# Designing a minibinder for a DoxX family membrane protein

Target, a DoxX family membrane protein: MPRSRLLLAGFFLSAGIAHLTFLKKFFESIVPGWVPGGPAKVNTAAGVAEFAGGALVLVPGAERYARPYLIALLLGVFPANIQMAVAPDTMPGARGVPRALLWARLPLQVLPILWVRSALRSDDA

Starting binder, 63 residues: GPYLEVLLFAATALYKAAKDDPELQEEIEEVIEKIKKNDDDDDETVTEIGSQLFGIYAKLVNR

Computed backbone of the complex, before any changes:
């Protein structure tokens, strides 16, 4: 297995575990109020989805499923990240974060998307 | 519960990835048995199993 895939799996596995364990309260604090289900359920679902995505990267031959799945996850968190940058007062977890950092991380989201695309590239026939 | 089912999937994926490492596969089998013995997704059980699986992943990467 290529090292880039192993590292990508580690990125999503660690993010998933962090949602469920030592960063649980932080991730719950940045769930937007308009998301149905509430902070605890939404954070748990995100953590499970990310952990599953990381594990899927480890399955040989699953690239055609893992690639769109992980890109969808990364794009799916974008509305919450936008709200943190635009209206940090609406999210307790954005309190005290410099606004420049909240805005800067929006374009930085391109980096993990590119990583997913390159690491999970299917071989052409 | 559903969290333990996700962790079982992850353990199975790690088992396949560790095909050439019988000692690591044995560690994974022990975690799989631990998952199967637990019925609920209490936070401490999920944390312990997830941490064990991540530790196994780290060994796989460092080989």
């Amino acid at each position: 297995m290529p090292r880039s895939r192993l590292l990508l799996a580690g990125f999503f596995l660690s993010a998933g575990i962090a949602h469920l364990t030592f960063l649980k309260k932080f991730f719950e604090s940045i769930v937007p109020g308009w998301v149905p289900g509430g902070p605890a359920k939404v954070n748990t679902a995100a953590g499970v989805a990310e952990f599953a995505g990381g594990a899927l990267v480890l399955v040989p031959g699953a690239e055609r499923y893992a690639r769109p799945y992980l890109i969808a996850l990364l794009l799916g968190v974008f509305p919450a990240n936008i709200q943190m940058a635009v209206a940090p007062d609406t999210m307790p977890g954005a309190r005290g974060v410099p606004r420049a950092l909240l805005w800067a991380r929006l374009p930085l989201q391109v980096l993990p998307i590119l990583w997913v695309r390159s690491a999970l590239r299917s071989d052409d026939a | 519960g559903p969290y333990l089912e996700v962790l079982l999937f992850a353990a199975t994926a790690l088992y396949k990835a560790a095909k050439d490492d019988p000692e690591l596969q044995e560690e994974i089998e022990e975690v799989i048995e631990k998952i199967k013995k637990n019925d609920d997704d209490d936070d401490e059980t999920v944390t312990e199993i997830g941490s064990q699986l991540f530790g196994i992943y780290a060994k796989l990467v460092n080989r």

The site is a mostly hydrophobic, helical surface. Binder helix 1 lies against target T44, V48, F51, A55, L56 and L58. Helix 3 reaches target L6, G10, L13 and S14, and its D43 forms a salt bridge with target K24.

All structures and binding effects here are computed; none are measured. Each trial mutates the template, the best design so far, and is compared with it.

## Trial 1: Y57F

Does Y57F favour binding or disfavour it?

Prediction: Neither, it seems. In helix 3, tyrosine hydrogen-bonds to the backbone of target L6 and G10. Phenylalanine lacks the necessary hydroxyl, but keeps the packing on target G10 and L13 and adds L6, A9 and L58, which may compensate. The template stands.

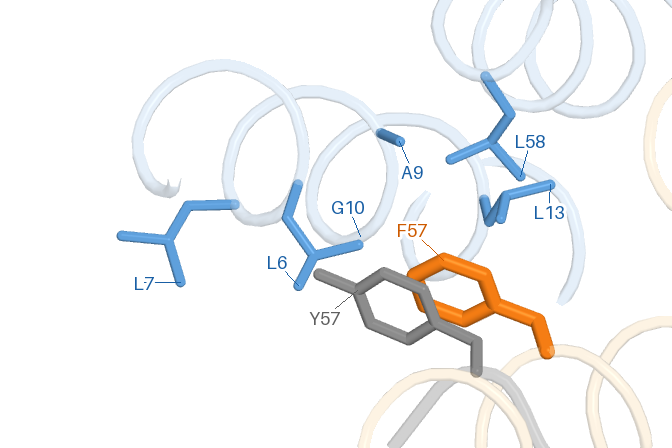
Y57F near target L6, G10 and L13, with the old side chain gray, the new one orange and target residues blue. These views use one predicted model apiece and draw its polar contacts as dashes; the text goes by what most predictions agree on, which may be fewer bonds.

## Trial 2: L14I

Does L14I make this design a weaker binder?

Prediction: No, a much stronger one. The contacts do not explain why: leucine in helix 1 rests on target L58, whereas isoleucine only grazes it. Binder F9 gains target V59, and binder Y57 loses its hydrogen bond to target G10. L14I enters the template.

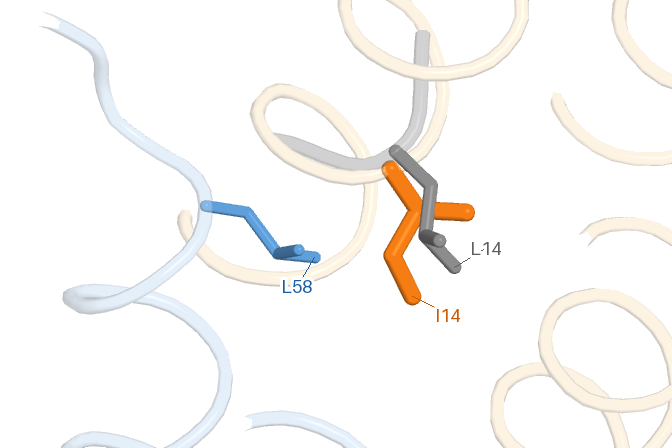
L14I beside target L58.

## Trial 3: V6M

Which way does binding move with V6M?

Prediction: Downward; it deteriorates. Methionine keeps valine's helix 1 contacts with target V48 and A52 and adds A49, so lost packing is not the evident cause. Holding a flexible chain still may cost more than it returns. V6M is dropped.

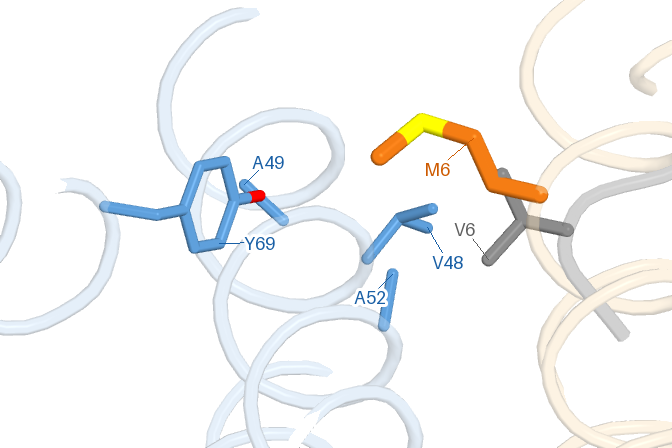
V6M near target V48, A49 and A52.

## Trial 4: F9R/I14V/S51E

Does F9R/I14V/S51E help binding or hinder it?

Prediction: It hinders it greatly, leaving no reliable pose. In the template, binder F9 covers target A55, L56 and V59, while binder I14 and S51 are peripheral. Arginine's charge plausibly suits that greasy patch poorly, but no mutation is isolated. None is kept.

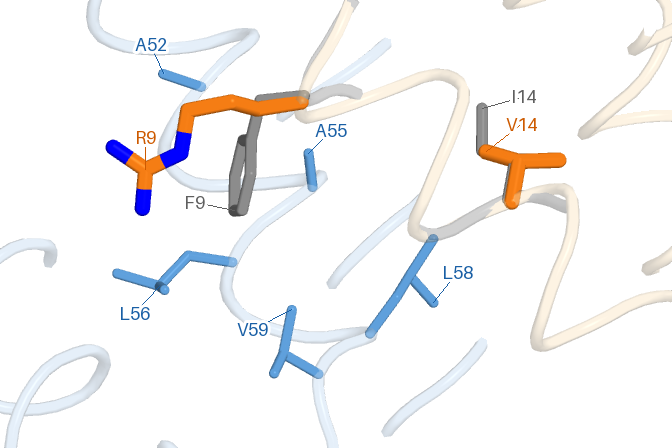
F9R and I14V laid onto the template's pose, near target A55, L56, L58 and V59.

## Trial 5: F9W

Does F9W weaken binding?

Prediction: No, binding is about unchanged. Tryptophan still covers target A55 and L56, exchanging V59 for A52. Either aromatic ring seems to suit this nonpolar patch. F9 stays.

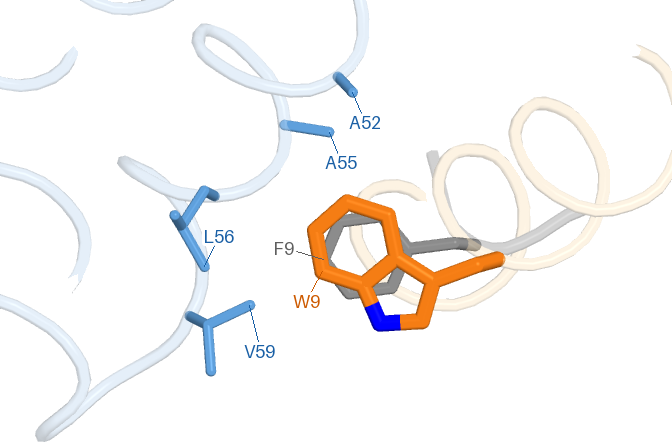
F9W near target A52, A55, L56 and V59.

## Trial 6: F9L/F54Y/Y57V

In which direction does F9L/F54Y/Y57V shift binding?

Prediction: Sharply downward, with no trustworthy pose. Two rings disappear: binder F9, which covers target A55, L56 and V59, and binder Y57, which both packs and hydrogen-bonds. Binder F54, on target L13 and S14, gains a hydroxyl. Lost aromatic surface is a possible cause, though the effects are entangled. The template stands.

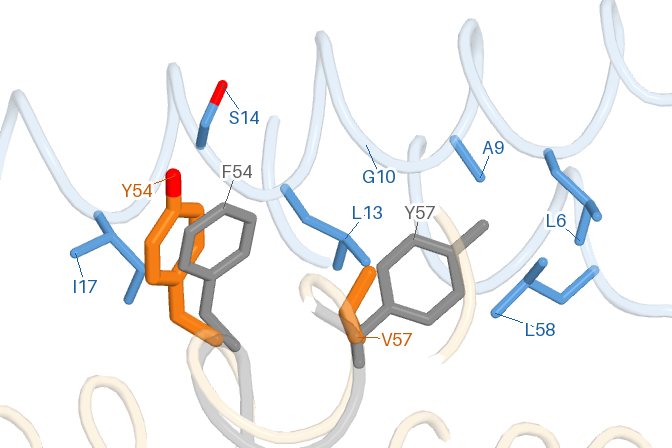
F54Y and Y57V laid onto the template's pose, near target L6, G10, L13 and S14.

## Trial 7: A13L

Does A13L favour binding or disfavour it?

Prediction: It disfavours it. In helix 1, alanine touches target A55, and leucine extends to L56 and V59. However, binder F9 loses target A55 and L56, suggesting that the larger side chain displaces its neighbour. A13 stays.

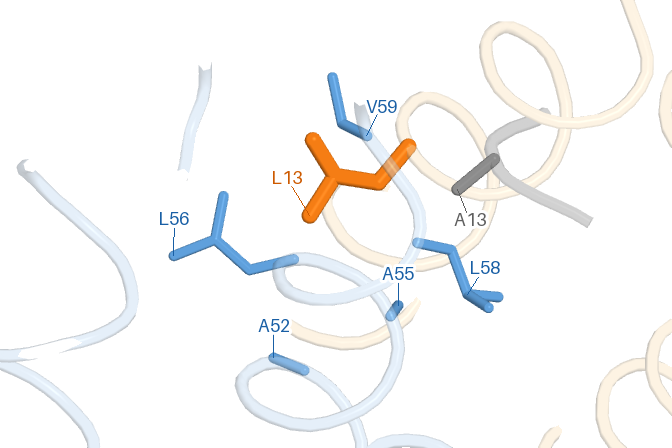
A13L near target A55, L56 and V59.

## Trial 8: V46I/G50M/S51E

Does V46I/G50M/S51E make this a weaker binder?

Prediction: No, a stronger one. All three helix 3 positions previously only skim the target. Isoleucine now meets target L20, and methionine spans target I17, L20, V48 and F51; glutamate remains peripheral. Binder Y57 regains its hydrogen bond to target G10, although binder V6 and F9 lose some packing. Filling hydrophobic space probably helps, but the credit belongs to the set. All three enter the template.

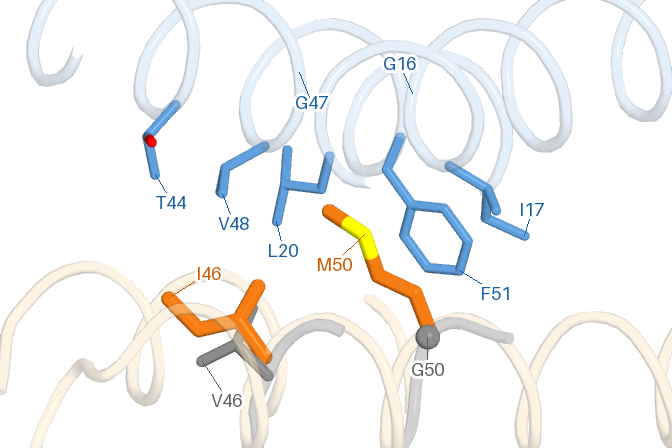
G50M and V46I near target I17, L20, V48 and F51.

## Trial 9: V61H

Which way does binding move with V61H?

Prediction: Downward. Near the end of helix 3, valine hardly reaches target L6, while histidine lies against it. A polar ring may be a poor partner for leucine. V61 stays.

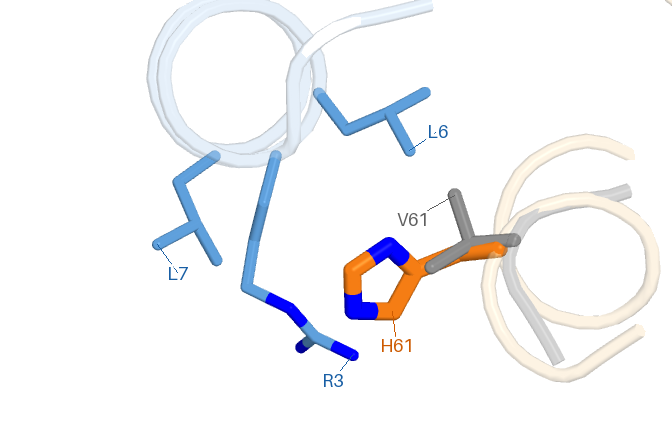
V61H near target R3, L6 and L7.

## Trial 10: F54Y

Does F54Y alone help binding or hinder it?

Prediction: Neither, apparently. Both rings sit on target L13, S14 and I17, so the hydroxyl seems tolerated. This points to the other mutations, or the combination, in trial 6. F54 stays.

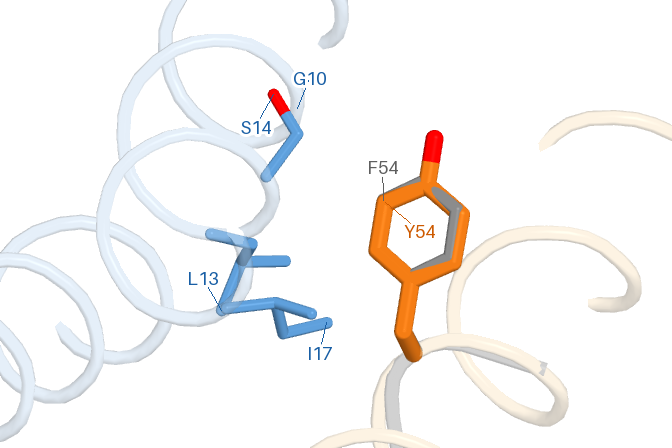
F54Y near target L13, S14 and I17.

## Trial 11: Y3P

Does Y3P weaken binding?

Prediction: No, it strengthens it. Tyrosine lies on target T44, A45 and V48, whereas proline just brushes V48. New contacts form elsewhere: binder L7 with target V48, binder A10 with target A52, and binder D43 with target L20. Proline is often tolerated in a helix's first turn, and removing the ring may let the binder settle closer. Y3P enters the template.

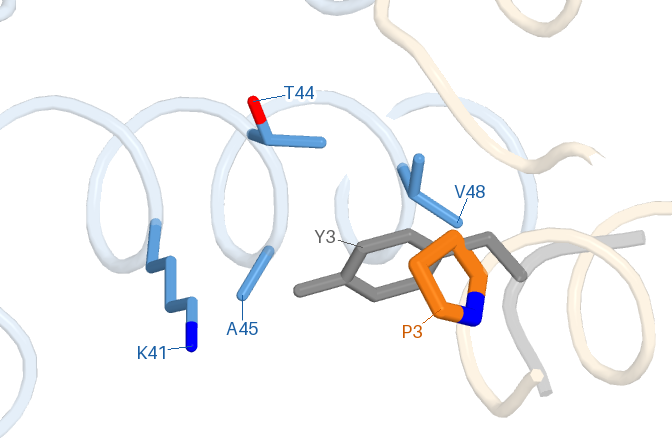
Y3P near target T44, A45 and V48.

## Trial 12: M50R

In which direction does M50R shift binding?

Prediction: Steeply downward, and no dependable pose emerges. Methionine nestles among target G16, I17, V48 and F51, where arginine would probably bury a charge without a partner. M50 stays.

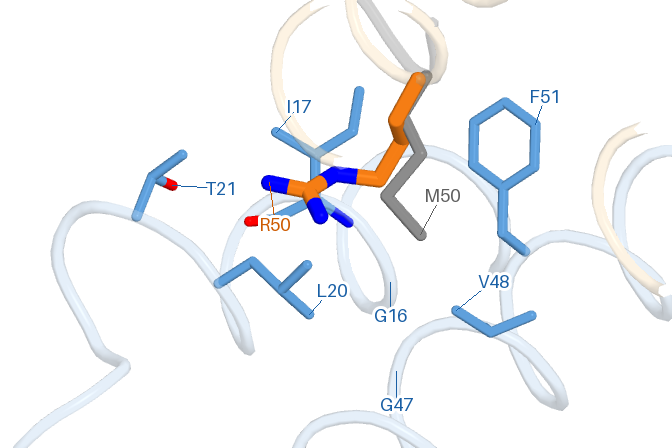
M50R laid onto the template's pose, near target G16, I17, V48 and F51.

## Trial 13: M50W

Does M50W favour binding or disfavour it?

Prediction: It strongly disfavours it. Tryptophan retains target I17 and F51 and gains L13, but loses G16 and V48. The pose moves, rearranging helix 1's contacts. Hydrophobicity is apparently not enough: this hollow seems to need a slender, flexible chain. M50W is dropped.

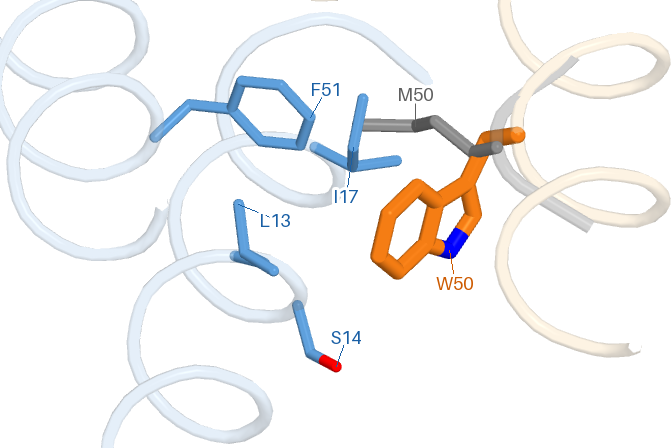
M50W near target L13, I17 and F51, with the old binder laid onto the new pose.

## Trial 14: Y57H

Does Y57H make this a weaker binder?

Prediction: Yes, weaker. Histidine keeps the hydrogen bond to target L6 and packs against L6, L13 and L58, but loses both its bond and its packing with G10. Since phenylalanine manages without either hydrogen bond, a larger, less polar ring probably matters more. Y57 stays.

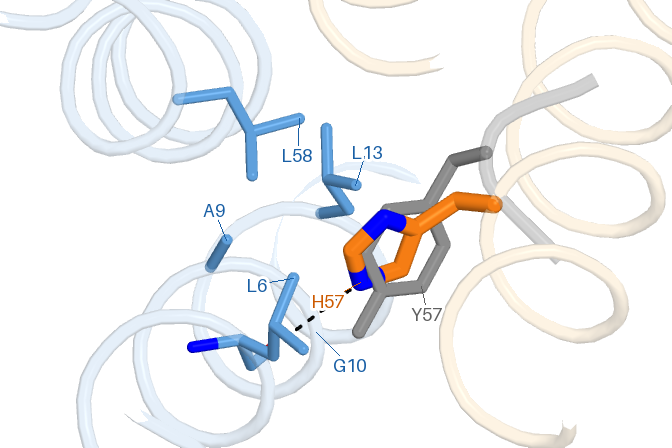
Y57H near target L6, G10, L13 and L58.

## Trial 15: V6L

Which way does binding move with V6L?

Prediction: There is no clear change. Leucine keeps target V48 and adds A49, while binder M50 loses target V48. As with V6M, reaching further brings no benefit. V6 stays.

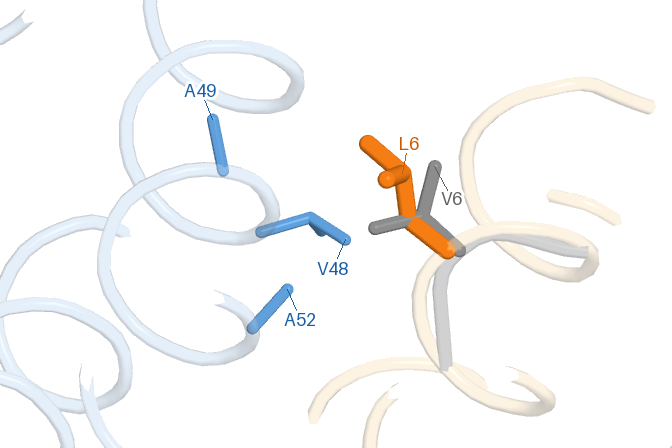
V6L near target V48, A49 and A52.

## Trial 16: A10M

Does A10M help binding or hinder it?

Prediction: It hinders it greatly. In helix 1, alanine fits against target F51 and A52; methionine trades F51 for A55. Binder L7, A13 and D43 also lose contacts, as though the added bulk wedges the surfaces apart. A10 stays.

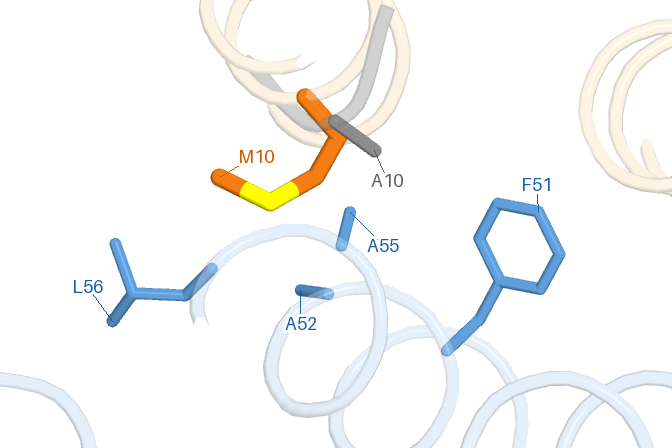
A10M near target F51, A52 and A55.

## Trial 17: T47I/M50K/L53A

Does T47I/M50K/L53A weaken binding?

Prediction: Yes, severely, leaving no credible pose. Binder T47 only skirts target L20 and T21, but lysine brings charge to methionine's hydrophobic position, and alanine shortens a side chain resting on target F51. The result echoes M50R, though no single mutation can be blamed. None is kept.

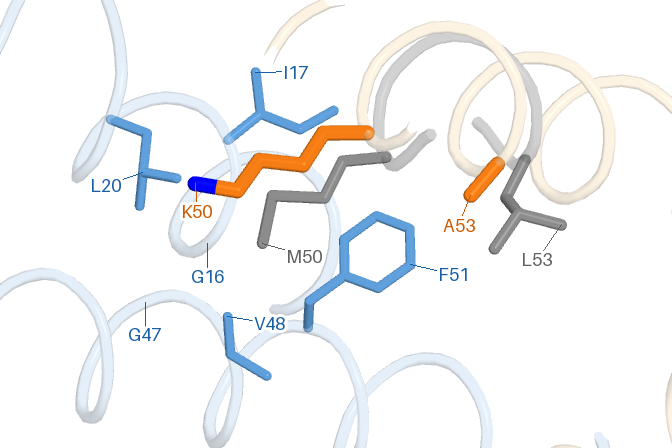
M50K and L53A laid onto the template's pose, near target I17, V48 and F51.

## The final design

The best design carries Y3P/L14I/V46I/G50M/S51E and is predicted to bind far better than the start, with a confidently modelled interface.

Final sequence: GPPLEVLLFAATAIYKAAKDDPELQEEIEEVIEKIKKNDDDDDETITEIMEQLFGIYAKLVNR

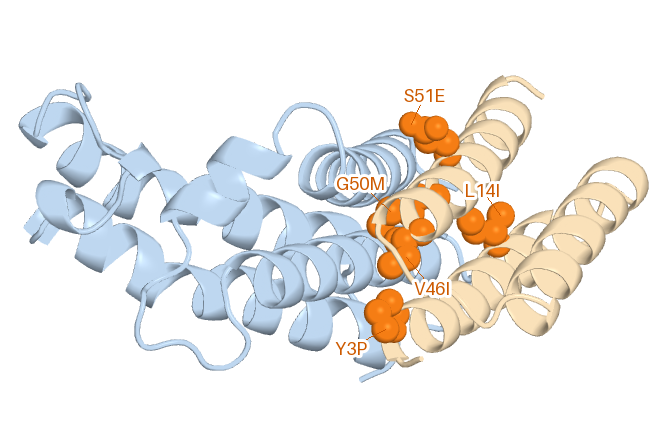
The final complex, with the target pale blue, the binder pale orange and side chains that differ from the start as orange spheres.

## What this target wants

The predictions favour a close hydrophobic fit. On binder helix 3, they favour methionine at 50 among target G16, I17, V48 and F51, flanked by binder I46 and L53. Phenylalanine or tyrosine serves at 54 and 57, over target L13 and its neighbours. Binder D43 retains its salt bridge to target K24, though its contribution is untested.

On binder helix 1, they favour proline over tyrosine at 3, valine or leucine at 6, an aromatic ring at 9 against target L56, alanines at 10 and 13, and isoleucine over leucine at 14.

They argue against charge or a bulky ring at binder position 50, added bulk at 10 and 13, methionine at 6, and histidine at 57 or 61. Extra contacts at one residue are a poor guide to predicted binding, so check what happens to its neighbours too.